Client: My target is a CGNR zinc finger domain-containing protein from Pseudomonadota, possibly just one domain of it: MRYLLYVFTGNIKGTGMPEHREGTPTELRDLESFLWCDFDTTAAWRKWSEQRRFDSHAAEASFKEAGEVQRALRQLEASNNGITASADVSKAMTTLNHAIEQHALRPRITADGVRMHAGPGDAVGHVLQIAIQAMTTCAWPRFKLCRDPACRASFFDASKNGSKIWCSMELCGSRNKMRRHRGKAAPPTQDVV

My starting minibinder is: MKSEAEEFFMKLKRRIMHGNLNFDKEEYEEIKGKSLYSKSDLKELEKLYKEIMKLKKKLEKMQ

Predicted complex (target, then binder):
Amino acid sequence: MRYLLYVFTGNIKGTGMPEHREGTPTELRDLESFLWCDFDTTAAWRKWSEQRRFDSHAAEASFKEAGEVQRALRQLEASNNGITASADVSKAMTTLNHAIEQHALRPRITADGVRMHAGPGDAVGHVLQIAIQAMTTCAWPRFKLCRDPACRASFFDASKNGSKIWCSMELCGSRNKMRRHRGKAAPPTQDVV
Amino acid sequence: MKSEAEEFFMKLKRRIMHGNLNFDKEEYEEIKGKSLYSKSDLKELEKLYKEIMKLKKKLEKMQ
Repeated sequence: MRYLLYVFTGNIKGTGMPEHREGTPTELRDLESFLWCDFDTTAAWRKWSEQRRFDSHAAEASFKEAGEVQRALRQLEASNNGITASADVSKAMTTLNHAIEQHALRPRITADGVRMHAGPGDAVGHVLQIAIQAMTTCAWPRFKLCRDPACRASFFDASKNGSKIWCSMELCGSRNKMRRHRGKAAPPTQDVV
Repeated sequence: MKSEAEEFFMKLKRRIMHGNLNFDKEEYEEIKGKSLYSKSDLKELEKLYKEIMKLKKKLEKMQ
């Protein structure tokens, strides 16, 4: 049952999980995608950047930093869902503040209020400006890591009360309900970053 | 502390569990070229890559 659902939700067109979470505001979707993907290769980061019309040469040059920024943001996401150590949060904030300085993000007054802006062609700066916007509004607490230690996928909690703790009730929620049935312990702690 | 290879395999298996089959040949070759992976790590990588390719073909045939 779960394996068949896994296969169908993972369709050839990409991940099925973001499309099942249609409540994510349009302006936040690149941040949601950035946090969902794994950038273990320059090829993965380059393709993600090119799909958003950023230059491939600039994307390859930013691969290491994109990974560092992703890990730092995921550390803050873990904190949003009760999965964190305070020392890891402090390091994550230091990393993000250095990246913000390096990308020269500047406030701009717009018709929609103050927005942070990165330069053209700057994929990491693009992610950072959206993250800042989420943090200055009420949206950031809804960016979470799945509480399942075997998963830790990033997700946006679009539920009415912001109360979701699993990226998928059908996969991760069900798995943890079975494990806790009859008092079983969760798997050993995995690194959040 | 997990090694880089262990962390990567954990993440790749998570992606397969959630139906994310976007790990392609270009990425496979890039990972395979890293000097940090042992011969047994490279065998596990090939096994997972072949599994992804089989699942992609199976999904195409269900169309």

Where does it sit?

Consultant: Its first two helices meet the target's W36–K47 stretch, the loop around C151, and C167 and L171. All structures and outcomes here come from computational prediction, not measurement.

Client: True or false: E27→M + E30→I changes binding very little.

Consultant: False; predicted binding deteriorates sharply, with no reliable pose. Both second-helix glutamates hydrogen-bond to the target's T41–A43 segment, which hydrophobic side chains cannot do.

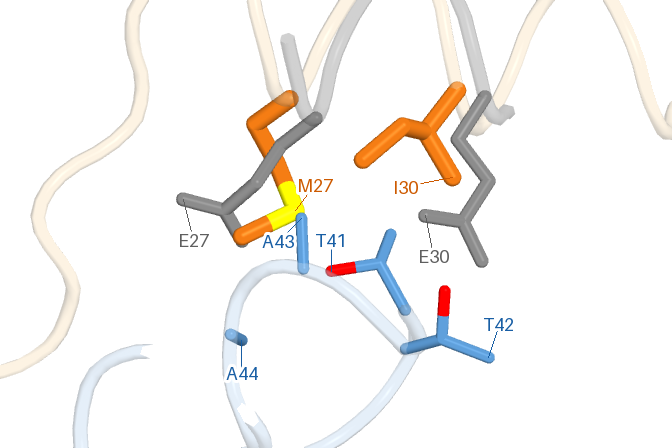
E27→M + E30→I overlaid on the parent's pose near target T41–A44, with old side chains gray, new ones orange and target residues blue. The close-ups each come from a single predicted structure, whose polar contacts are dashed; only those that persist from model to model count as bonds in the text.

Client: Could M17→R + N20→R + L36→V + E46→K strengthen binding?

Consultant: Yes, it likely does, and this becomes the parent sequence. The pose shifts: R17 trades methionine's packing on target R175 for a hydrogen bond to the A150 backbone, and R20 lies against target W36 and C37. The other replacements make no lasting contact, so the arginines are plausible but unproven causes.

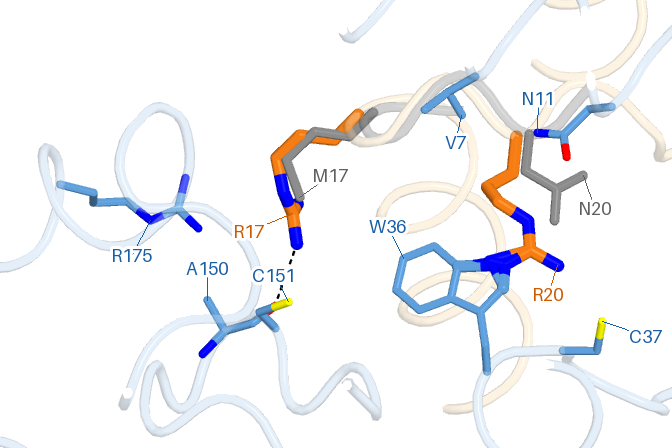
M17→R and N20→R near target W36, C37, A150 and R175.

Client: Would E7→D + F8→W + R14→D + R15→K outcompete the parent sequence?

Consultant: No, plausibly it would lose badly, with no dependable pose. Both first-helix arginines form salt bridges with target D38, and aspartate at 14 could repel it.

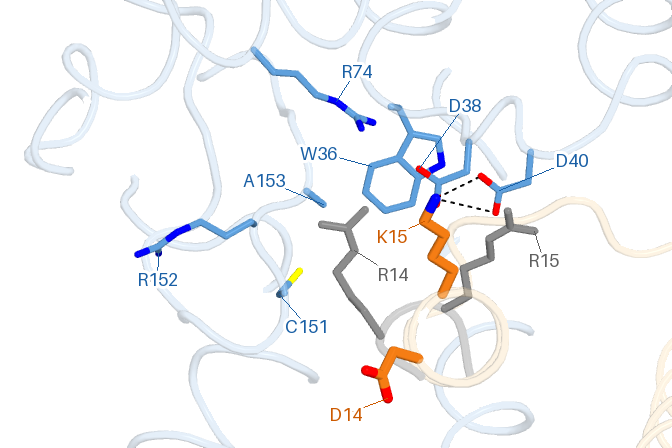
R14→D and R15→K near target D38 and C151.

Client: If built, would F8→H + L59→K beat the parent sequence?

Consultant: Probably not; it would fall short. H8 adds a hydrogen bond to target D40, but third-helix K59 gives up leucine's packing on target F8. The pose shifts, and binder E27 leaves target T41.

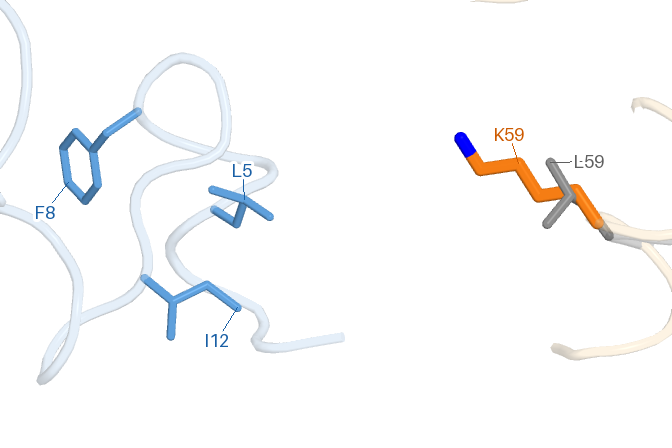
L59→K near target L5, F8 and I12.

Client: Would F8→A + R14→M + R17→K + E26→L hurt binding?

Consultant: Yes, it's predicted to hurt severely, leaving no credible pose. Methionine and leucine cannot keep the salt bridges from R14 to target D38 and from E26 to target R46 and K47, though blame cannot be apportioned.

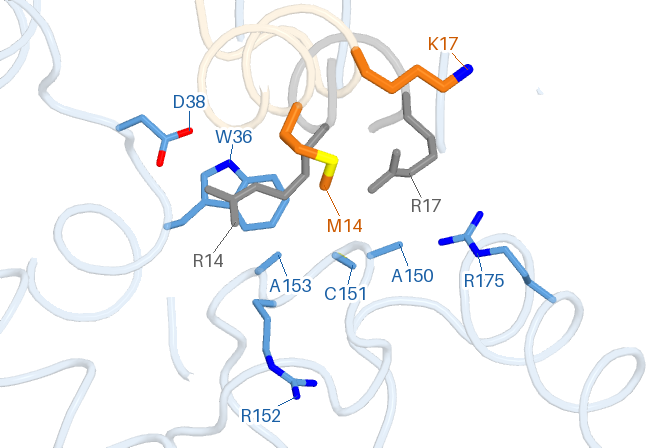
R14→M and R17→K overlaid on the parent's pose near target D38 and A150.

Client: True or false: R14→K + E26→Y makes little difference.

Consultant: False; predicted binding falls steeply and the pose is uncertain. Tyrosine removes E26's charge. Lysine stays positive, but perhaps cannot match arginine's branched tip, which reaches both target D38 and the C151 and R152 backbone.

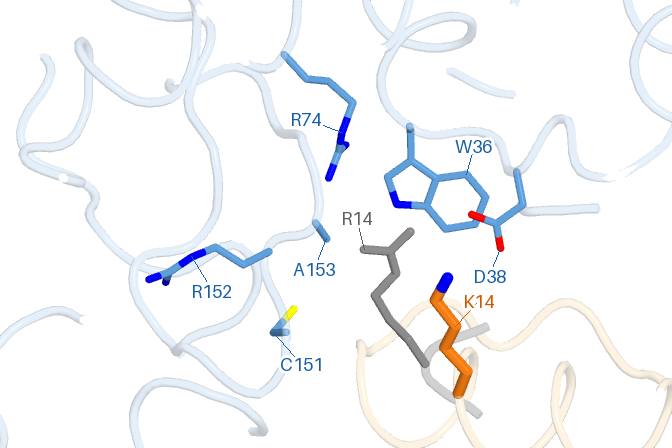
R14→K near target D38, C151 and R152.

Client: Could I16→V + D24→P improve binding?

Consultant: No, it likely reduces it. V16 finds target L4, but proline in the binder's loop forfeits the salt bridge to target K47. Binder E26 also loses K47 as the pose moves, which may outweigh the gains.

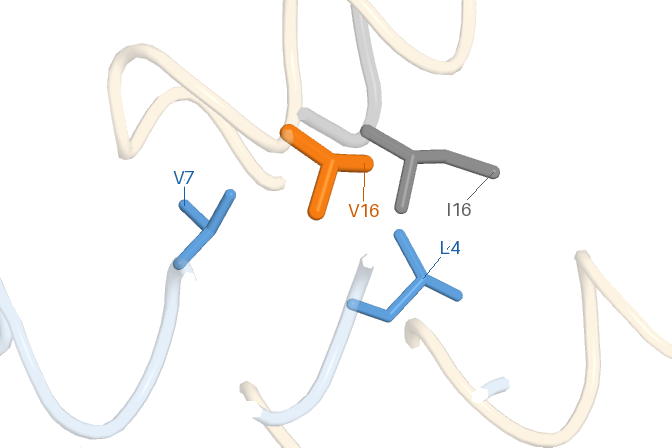
I16→V near target L4 and V7.

Client: Would F8→H + I31→L outcompete the parent sequence?

Consultant: Yes, plausibly it would, and both replacements carry forward. H8 and L31 rest on target D40 and T41, like their predecessors. Binder R15 gains target W36, while E27 again leaves T41, so that loss alone is unlikely to explain the earlier H8 result.

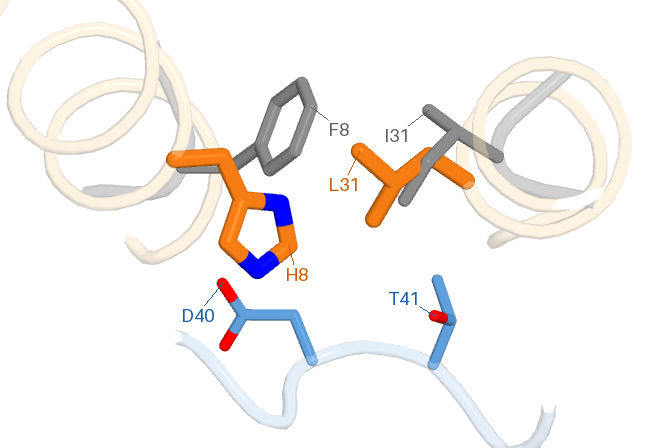
F8→H and I31→L beside target D40 and T41.

Client: Assuming N22→D + L59→K were built, would it beat this parent sequence?

Consultant: Most likely, yes, making it the new parent sequence. The pose shifts and position 59 lets go of target F8, but neither new residue holds a steady contact, so contacts don't explain the gain. K59 accompanied a loss earlier; context apparently matters.

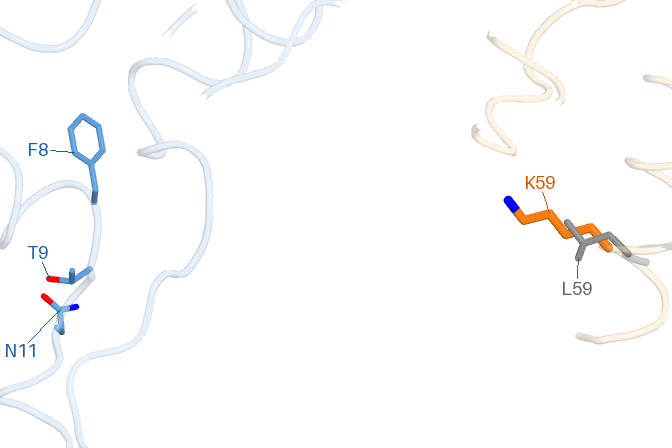
L59→K near target F8, T9 and N11.

Client: Would M10→F + R15→K + R17→L + R20→N weaken binding?

Consultant: Yes, greatly, by prediction. F10 extends its packing from target A150 to C151, but position 15 loses its D38 salt bridge and position 17 its A150 hydrogen bond. Binder H18 also slips off target L171. The extra packing apparently cannot compensate.

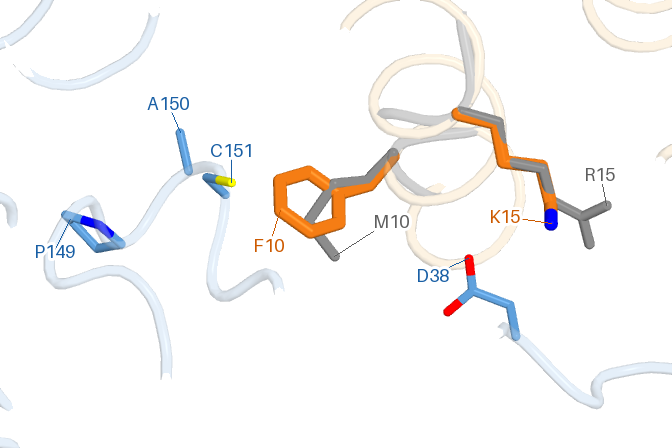
M10→F and R15→K near target D38, A150 and C151, with the old binder overlaid on the new pose.

Client: True or false: R14→F + R15→M + E27→Y + E30→D barely affects binding.

Consultant: False; a large drop is predicted, without a trustworthy pose. Both arginines facing target D38 disappear, and the shorter aspartate may not reach the T42 and A43 backbone.

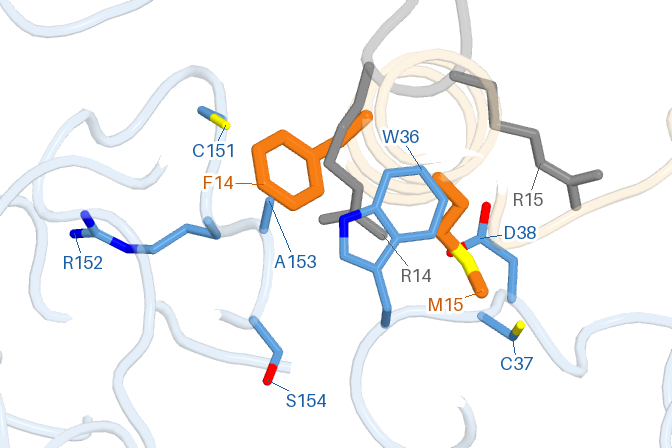
R14→F and R15→M overlaid on the parent's pose near target W36, D38 and C151.

Client: Could E7→Q + E26→A boost binding?

Consultant: No, it likely stays level, so the parent sequence stands. Position 7 has no steady contact either way. A26 drops the salt bridges to target R46 and K47, suggesting they are dispensable here and that the earlier losses involving E26 owe more to the accompanying R14 replacements.

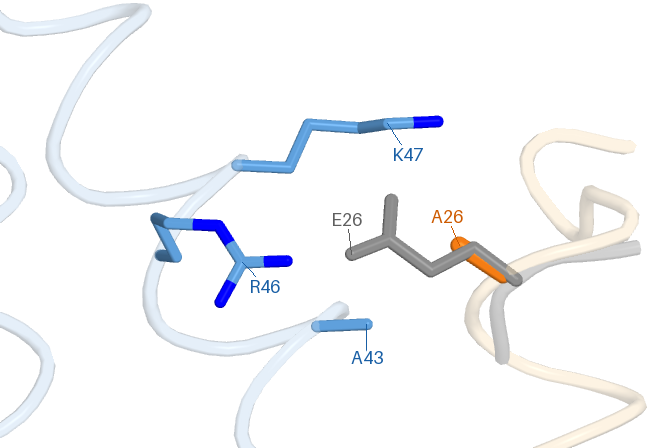
E26→A near target A43, R46 and K47.

Client: Would R15→K + E30→A outcompete the parent sequence?

Consultant: No, plausibly it would lose. K15 keeps target W36 and the D38 salt bridge, whereas A30 loses the hydrogen bonds to target T42 and A43. That makes position 30 the likelier cause.

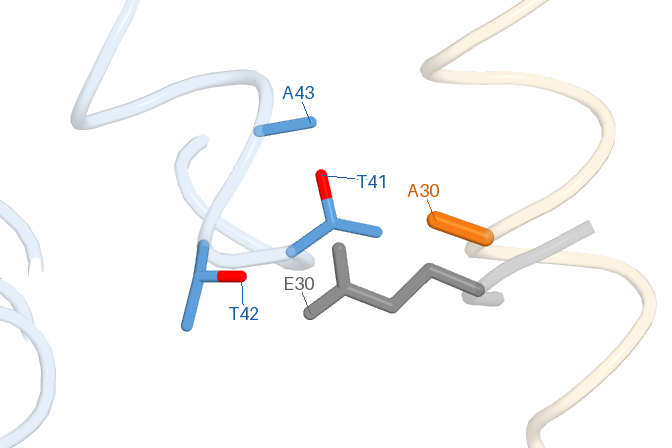
E30→A near target T41, T42 and A43.

Client: If built, would E26→Q + E27→T beat the parent sequence?

Consultant: Probably not; it would fall far short, with no convincing pose. E26's charge seemed dispensable, and E27 only rests on target A44, so contacts explain little. Losing both negative charges near target K47, or placing helix-disfavoring threonine here, might matter.

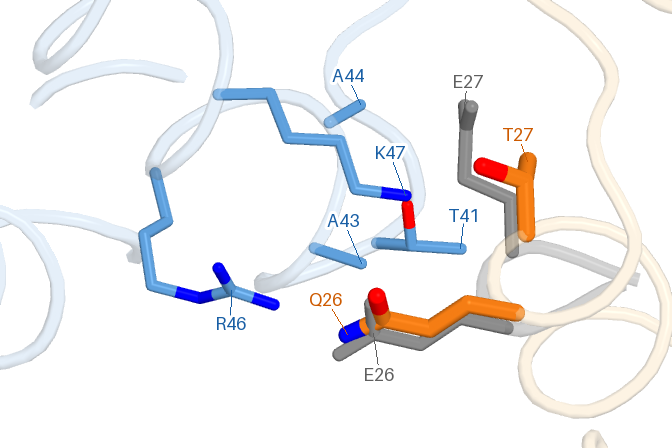
E26→Q + E27→T overlaid on the parent's pose near target A44, R46 and K47.

Client: Would M1→N + R17→V + H18→K + R20→Q hurt binding?

Consultant: Yes, it's expected to hurt badly, and no firm pose emerges. H18's ring nestles against target W36, C167 and L171, a largely nonpolar patch that may suit lysine poorly. The arginines touching target A150 and W36 go too, so the cause is unresolved.

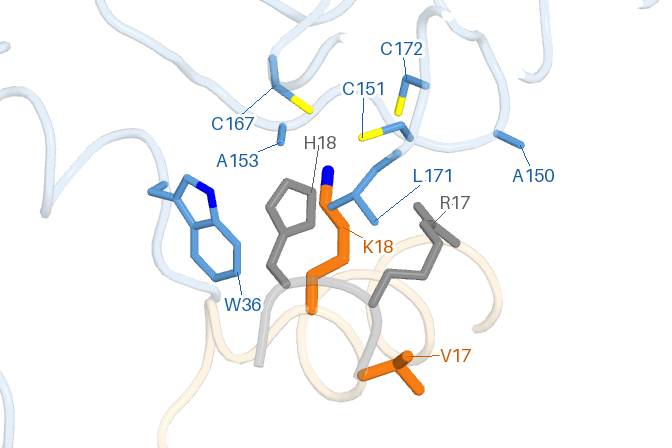
R17→V and H18→K overlaid on the parent's pose near target W36, A150, C167 and L171.

Client: True or false: R14→Q + D24→E changes binding very little.

Consultant: False; modelled binding deteriorates greatly. E24 keeps the salt bridge to target K47. Q14 hydrogen-bonds to target A150 in a shifted pose, but loses D38 and the backbone bonds to C151 and R152, making it the likelier culprit.

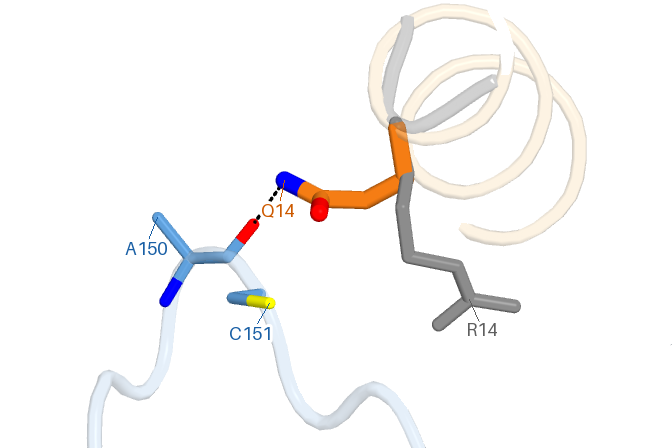
R14→Q near target A150 and C151, with the old binder overlaid on the new pose.

Client: Could R14→M + K34→Y strengthen binding?

Consultant: No, it likely weakens it greatly. Y34 preserves the hydrogen bond to the target's D40 backbone, but M14 retains only packing on C151. Binder R20 picks up target D38 as the pose shifts, apparently an inadequate substitute.

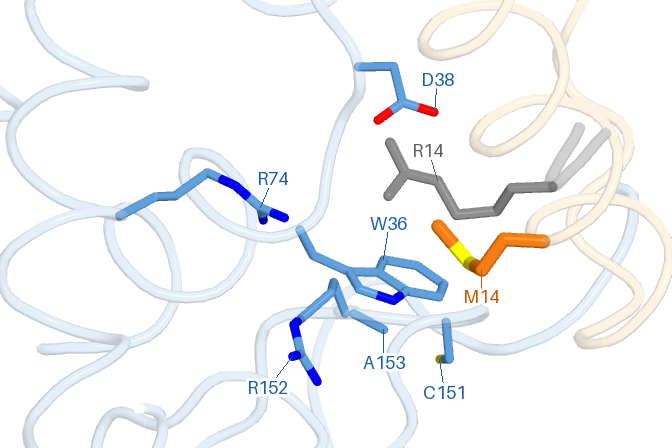
R14→M near target D38, C151 and R152.

Client: Which design is best overall?

Consultant: The one carrying F8→H + M17→R + N20→R + N22→D + I31→L + L36→V + E46→K + L59→K. It has a confidently modelled interface and is predicted to bind far better than the start: MKSEAEEHFMKLKRRIRHGRLDFDKEEYEELKGKSVYSKSDLKELKKLYKEIMKLKKKKEKMQ

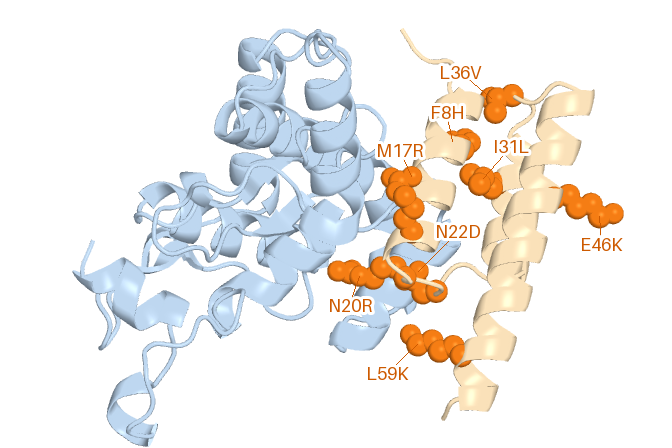
The final complex, target pale blue and binder pale orange, with side chains differing from the start as orange spheres.

Client: What does this target want from a binder?

Consultant: The predictions favor arginine at 14, linking target D38 to the C151 and R152 backbone. Every mutant replacing it fares far worse, although none changes it alone. Around it they favor positive K11 and R15 facing the target's D38 and D40, R17 bonding to A150, H18's ring against W36, C167 and L171, and R20 on W36.

Further along, they favor glutamate at 30 to hydrogen-bond with target T42 and A43, leucine at 31 on T41, and an acidic residue at 24 facing K47. E26 looks negotiable. Avoid shortening E30 or making it hydrophobic, neutralizing E26 and E27 together, or trading the first helix's arginines for hydrophobic side chains.